Nanobody substitutions against a LytTR family regulator

A tryptophan, set between a tyrosine and a phenylalanine on one face of a β-strand, marks this site on a LytTR family transcriptional regulator from Fibrella rubiginis. The sequence shown may be a single domain of the protein. All structures and binding effects described here came from computation rather than measurement.

Target: MPKQGQQQLAVSELVYLRSEGNYTWLFWTNGQQTLLPRTLKYVEAKLPANAFVRLHRHHTVNSSHVVGVCQKVTGLVVRLSNGQSLVVARRRRSQILKQFQSLYERLENRP

Starting nanobody: DVQLVESGGGLVQPGGSLRLSCAASESIRRIYAMAWYRQGPGEQRELVAVINIDGSTIYADSVKGRFTISRDNAKNMVYLLMSNLRPEDTAVYYCNRGRIDPWGQGTQVTVSS

Computed backbone of the complex, before any changes:
Amino acid sequence: MPKQGQQQLAVSELVYLRSEGNYTWLFWTNGQQTLLPRTLKYVEAKLPANAFVRLHRHHTVNSSHVVGVCQKVTGLVVRLSNGQSLVVARRRRSQILKQFQSLYERLENRP
Amino acid sequence: DVQLVESGGGLVQPGGSLRLSCAASESIRRIYAMAWYRQGPGEQRELVAVINIDGSTIYADSVKGRFTISRDNAKNMVYLLMSNLRPEDTAVYYCNRGRIDPWGQGTQVTVSS
Repeated sequence: MPKQGQQQLAVSELVYLRSEGNYTWLFWTNGQQTLLPRTLKYVEAKLPANAFVRLHRHHTVNSSHVVGVCQKVTGLVVRLSNGQSLVVARRRRSQILKQFQSLYERLENRP
Repeated sequence: DVQLVESGGGLVQPGGSLRLSCAASESIRRIYAMAWYRQGPGEQRELVAVINIDGSTIYADSVKGRFTISRDNAKNMVYLLMSNLRPEDTAVYYCNRGRIDPWGQGTQVTVSS
């Protein structure tokens, strides 16, 4: 993904990907956002194996940037290091809970 | 917080031109790709054009060759020059950081035939 020999952001700085039709938005730790003329599937194929996980048809996140997973009334939500929260597709819920088990947060009444 | 103000829309005849402007708060001027979206009646917002931080641009197929996106980072402005307008370009046009809340009010473009 990042080009060799030019100003490039390391893959570790890539927080998540979001599809936009046949294009992919890249969201970086420095707040930078860029659009690539490539599909989400294409971009995913260029990323290190097992470093990113698909949440649903439109979102793929860097596992190292997941800071919490919580069940909300609207569904399972993944919290990212950049402050964003993304919804997990129903069919992927078990995988995400298993993968991020130690980060699971229940939103319940607490003193 | 990010604020976006679109302007420059109006009523124009087919084949005409308009230049849309997007004023963005200081917080987005140097680190964001900026995009124009449009929404026709009863439709979802669709991507029209993007300008990345490095200046590279991407256009929807329906507007390639007719629309030009540009930015002035010193003024924190993004522009969309629309040429050879068609009735199907009628929509509310929005600038945004890539479908990230909040959205501005948009600016109406109406191409009458």

Numbering is sequential along each chain, with no antibody scheme applied. At the start, the nanobody's A33 and V50 rested against that tryptophan, W25, while its I58 lay across target Y23, L35 and P37. Framework residues Y37 and L47 met target E20. Each candidate was made from, and compared with, the best design so far, called the reference.

1. R30S, in CDR1, scored above the starting design. Neither arginine nor serine held a steady contact with the target, but nearby the nanobody's Y32 reached target G31, and its A33 settled against target Q33 with altered hydrogen bonding. Removing a long, charged side chain may have let the loop sit differently. This candidate became the reference.

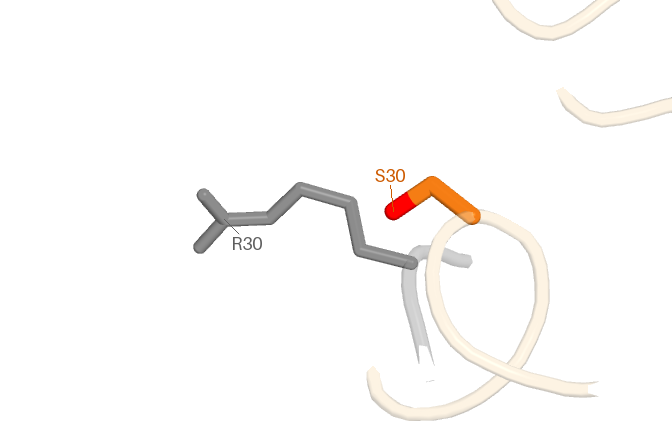
R30S has no target residue close enough to draw; in the close-ups, old side chains are gray, new ones orange and target residues blue. The close-ups each come from a single predicted structure, whose polar contacts are dashed; some don't hold up in repeat predictions, and the text doesn't count them.

2. I53L in CDR2, with R99S and I100Q in CDR3, scored far below the reference. I53 had touched target Q32, R99 had formed a salt bridge with target E20, and I100 had leaned on target F27. The candidate could not be placed reliably on the target, so the loss could not be traced to any one substitution.

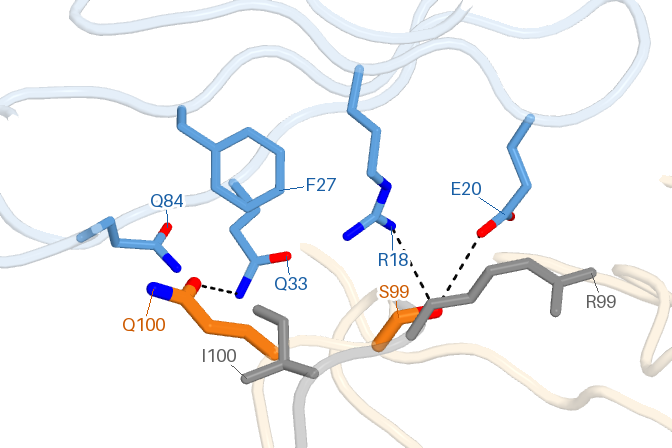
I100Q and R99S are shown with target R18, E20, F27, Q33 and Q84.

3. Together, N52F, I53L and R99P were computed to be strongly unfavorable. N52 had hydrogen-bonded to the backbone of target L35, which a phenylalanine side chain cannot do, and proline at 99 removed the charge facing target E20 while constraining CDR3. No dependable binding geometry emerged to separate these effects from that of I53L.

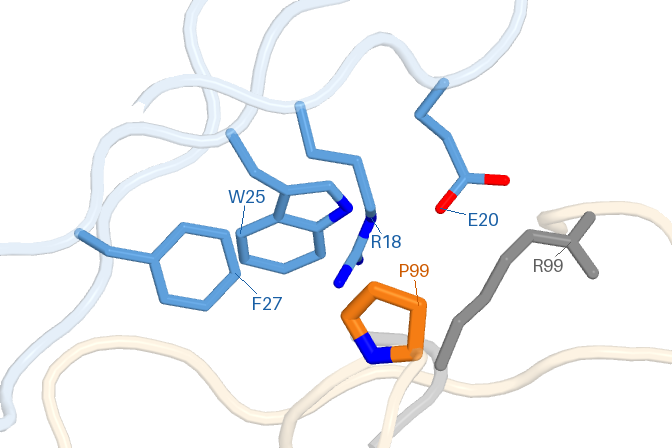
R99P, laid onto the earlier design's pose, is shown with target R18, E20, W25 and F27.

4. The combination of N52Q, R99S and D101P scored above the reference and replaced it. Q52 kept the hydrogen bond to the backbone of target L35 but left target T34. S99 exchanged the salt bridge for a hydrogen bond to target E20, and its backbone bonded to target R18. Position 101 had no lasting contact before or after. CDR1 also shifted: A33 left target Q33, the S30 backbone bonded to target Q32, and Y32 moved from target G31 to W28 and N30. No single substitution could be credited, but the salt bridge was evidently dispensable in this combination.

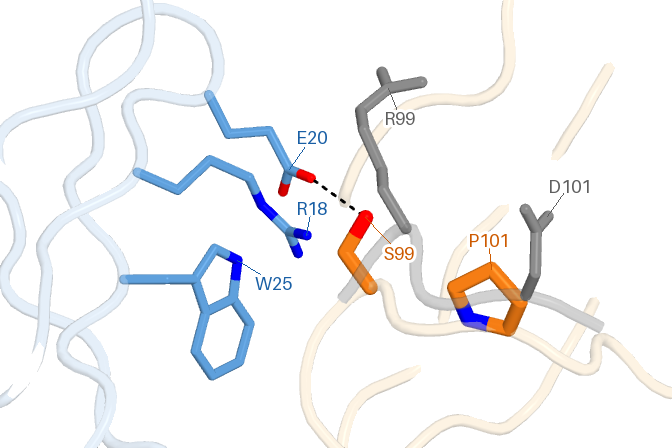
R99S and D101P are shown with target R18, E20 and W25.

5. With D54H, R97Y and G98W, the candidate scored far below the reference. D54 had touched target Q4, R97 had hydrogen-bonded to target Q32, and the G98 backbone had bonded to target R18. Adjacent aromatic rings may have overcrowded CDR3, although the candidate's position was too uncertain to show this.

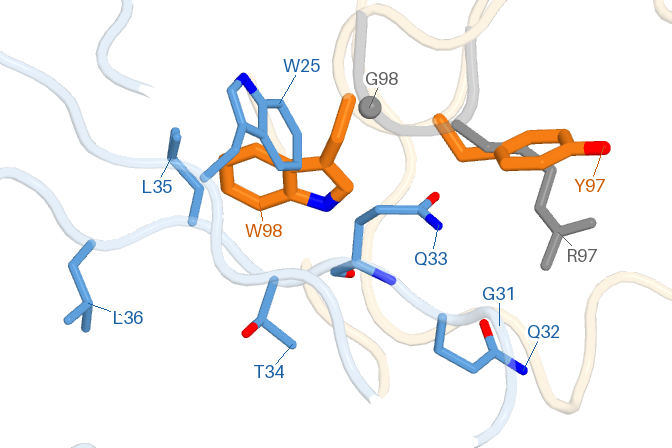
G98W and R97Y, laid onto the earlier design's pose, are shown with target W25 and G31 through L36.

6. S99K was computed to be unfavorable. The backbone bond to target R18 survived, but the serine's hydrogen bond to target E20 disappeared, and lysine formed no salt bridge in its place. An opposite charge nearby did not guarantee a pairing, and the short hydroxyl seemed better placed.

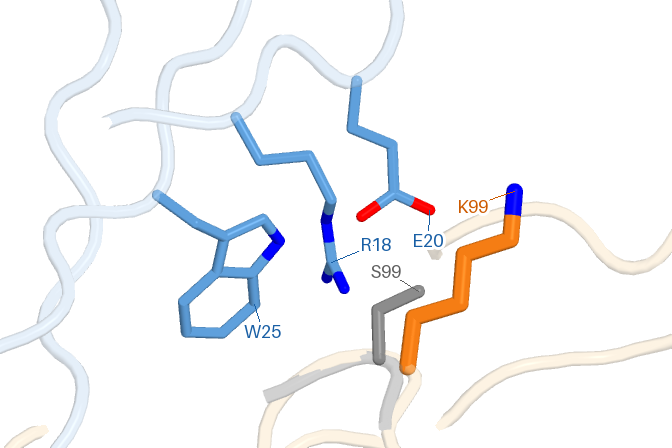
S99K is shown with target R18, E20 and W25.

7. S30D scored about level with the reference, which was retained. Both residues bonded to target Q32 through their backbone, which probably explains why adding a negative charge mattered so little.

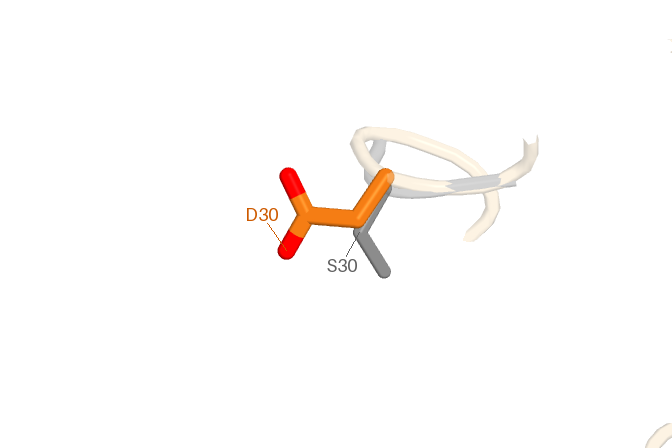
S30D is shown with no target residue near enough to draw.

8. I31F, G98S and I100G were computed to be strongly unfavorable as a set. Position 31 only brushed target Q32 with either side chain. S98 bonded to target Q33, where glycine had bonded to target R18, and neighboring S99 lost its bond to target E20 while gaining one to R18. G100 gave up target F27 and merely grazed R18. Uncovering the F27 ring was a plausible cost, though this candidate did not isolate it.

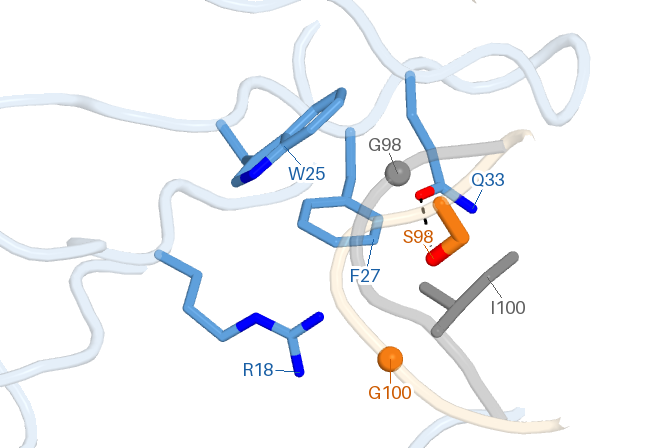
G98S and I100G are shown with target R18, W25, F27 and Q33.

9. On its own, R97G scored far below the reference. The arginine had hydrogen-bonded to target Q32, and without it the nanobody had no well-defined placement. Besides losing that bond, glycine may have loosened the base of CDR3 by adding flexibility right beside G98.

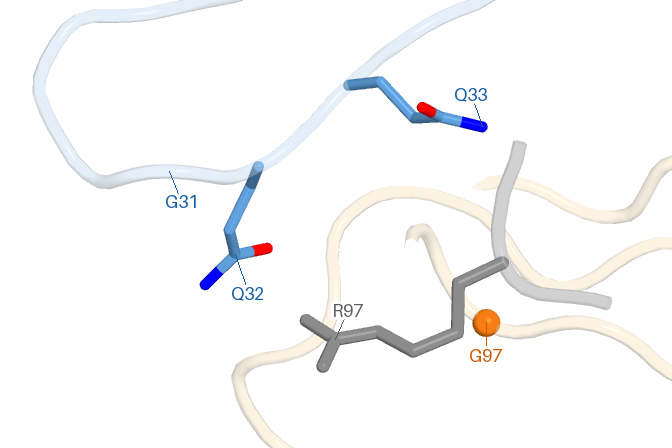
R97G is shown with target G31, Q32 and Q33.

10. I100Q was computed to be favorable and gave the new reference. Glutamine rested on target F27 as isoleucine had. Around it, G98 and S99 released target R18, and S99 left target E20 to hydrogen-bond with target Q33 through both backbone and side chain. Glutamine can cover a ring with its methylenes while offering a polar tip, which may suit these polar surroundings. R99S and I100Q were now both carried forward, casting suspicion on I53L in candidate 2, although the background differed and I53L was never tested alone.

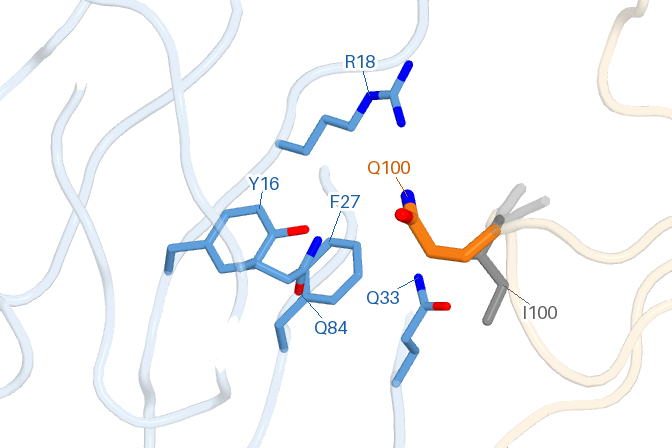
I100Q is shown with target Y16, R18, F27, Q33 and Q84.

11. Q100G scored far below the reference. Contact with target F27 vanished, leaving only a faint touch on target R18. The S99 backbone regained its bond to R18, while the nanobody's Y32 lost target W28. Together with candidate 8, this suggested that position 100 needed a side chain large enough to reach F27.

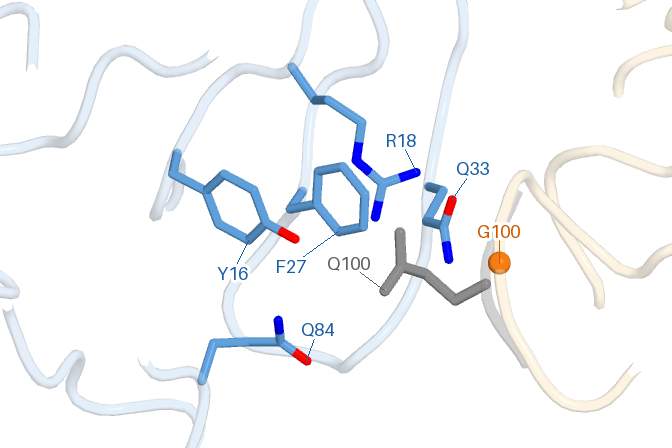
Q100G is shown with target Y16, R18, F27, Q33 and Q84.

12. Combining V50I, Y59F and R97N was computed to be strongly unfavorable. V50 had nestled against target W25 and L35, the Y59 backbone had bonded to target Y23, and R97 by now only skimmed target Q32 and Q33. Crowding at 50 or a changed CDR3 shape could have been responsible, but no trustworthy complex was obtained to distinguish them.

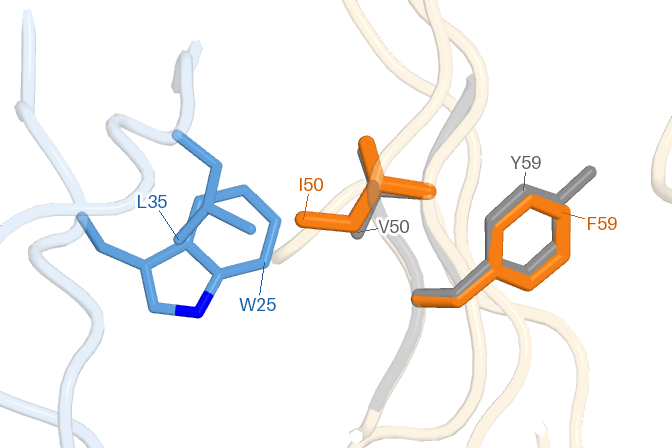
V50I and Y59F, laid onto the earlier design's pose, are shown with target W25 and L35.

13. Y59G, in CDR2, left the score essentially unchanged, and the reference stood. The hydrogen bond to target Y23 came from the backbone and persisted with glycine, so the ring apparently contributed little to the interface.

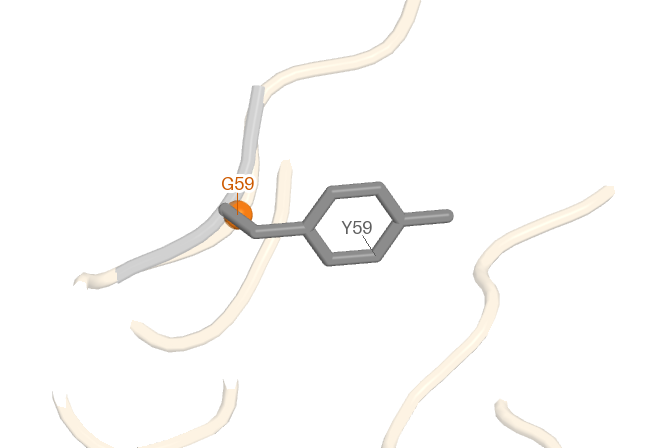
Y59G is shown without target residues, none being close enough to draw.

14. The V50T candidate scored below the reference. Threonine stayed against target L35 but lost target W25. Since it nearly matches valine in shape, the likely cost was putting a hydroxyl in place of a methyl on a nonpolar patch.

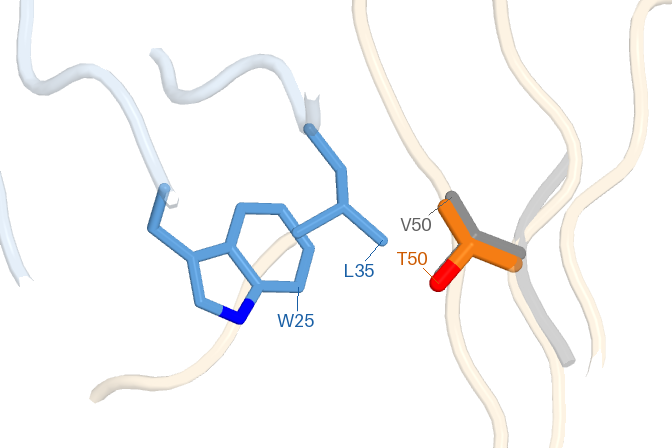
V50T is shown with target W25 and L35.

15. Y32S, V50F and Y59I together scored far below the reference. Y32 had lain against target W28, Q32 and T34 and hydrogen-bonded to N30, a span serine could hardly cover. Phenylalanine at 50 added considerable bulk beside target W25 and L35. Both were likelier causes than Y59I, given the tolerance of glycine there, but the binding mode was unresolved.

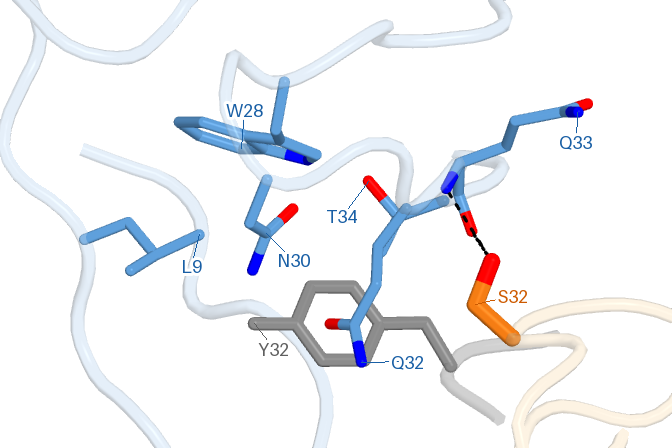
Y32S is shown with target L9, W28, N30, Q32, Q33 and T34.

16. The set I53W, G98L and S99N was computed to be strongly unfavorable. I53 had touched target Q4, G98 had sat at the edge of target W25 and Q33, and S99 had fitted against W25 while bonding to Q33. Every substitution added bulk, so crowding was plausible, but no credible placement was found to confirm it.

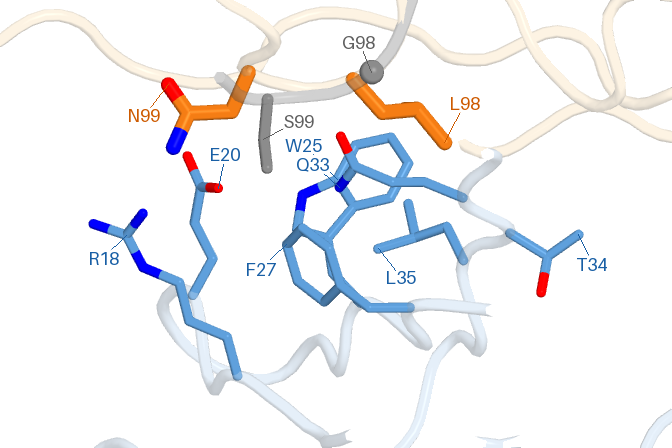
S99N and G98L, laid onto the earlier design's pose, are shown with target R18, E20, W25, F27, Q33, T34 and L35.

17. S99K, now in the Q100 background, scored far below the reference. Lysine kept no steady target contact, forfeiting the serine's fit against target W25 and its bonds to target Q33. The penalty was larger than in candidate 6, perhaps because serine had since taken on a role that depended more on its small size.

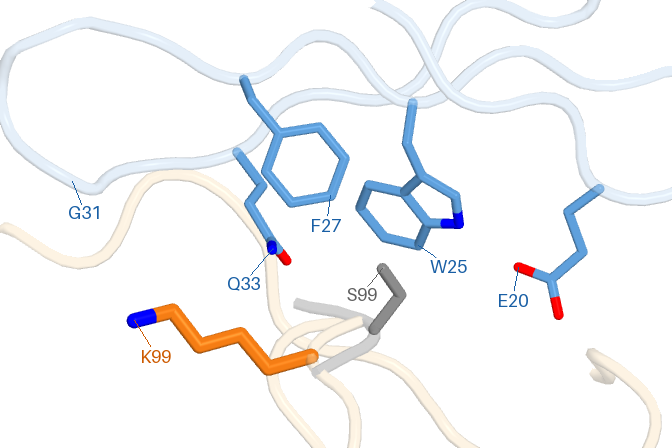
S99K is shown with target E20, W25, F27, G31 and Q33.

The best design overall was candidate 10, carrying R30S, N52Q, R99S, I100Q and D101P. It scored far above the start, with a confidently predicted interface.

Final nanobody: DVQLVESGGGLVQPGGSLRLSCAASESIRSIYAMAWYRQGPGEQRELVAVIQIDGSTIYADSVKGRFTISRDNAKNMVYLLMSNLRPEDTAVYYCNRGSQPPWGQGTQVTVSS

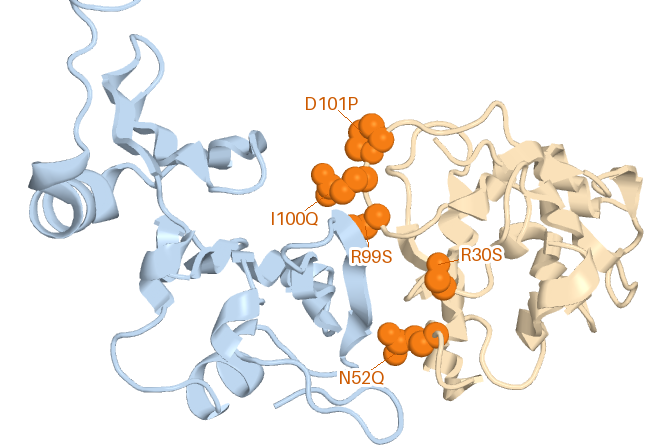
The whole final complex is shown with the target pale blue, the nanobody pale orange and the side chains that differ from the start as orange spheres.

The predictions favored a binder that covered the target's nonpolar strand face and hydrogen-bonded along its edges. That meant a compact nonpolar valine at nanobody position 50 against target W25 and L35, a small polar serine at 99 by target W25 and Q33, and a side chain at 100 that reached target F27, with glutamine preferred to isoleucine. Arginine at 97 was favored over glycine, although its final contacts were slight. Position 30 did better with serine than arginine and tolerated aspartate, while 59 appeared to need only its backbone.

Other interface residues were never tested singly. The nanobody's Y32 spread over target W28, Q32 and T34, its Q52 bonded to the L35 backbone, and its I58 covered Y23, L35 and P37. Nanobody A33 and I53 met target W25 and Q4 respectively, and framework Y37 and L47 stayed against target E20.

The predictions disfavored glycine at 97 or 100, threonine at 50 and lysine at 99, despite the nearby target glutamate. Added bulk at 50 or 98 and changes at 53 also warranted caution, though these were seen only in combinations.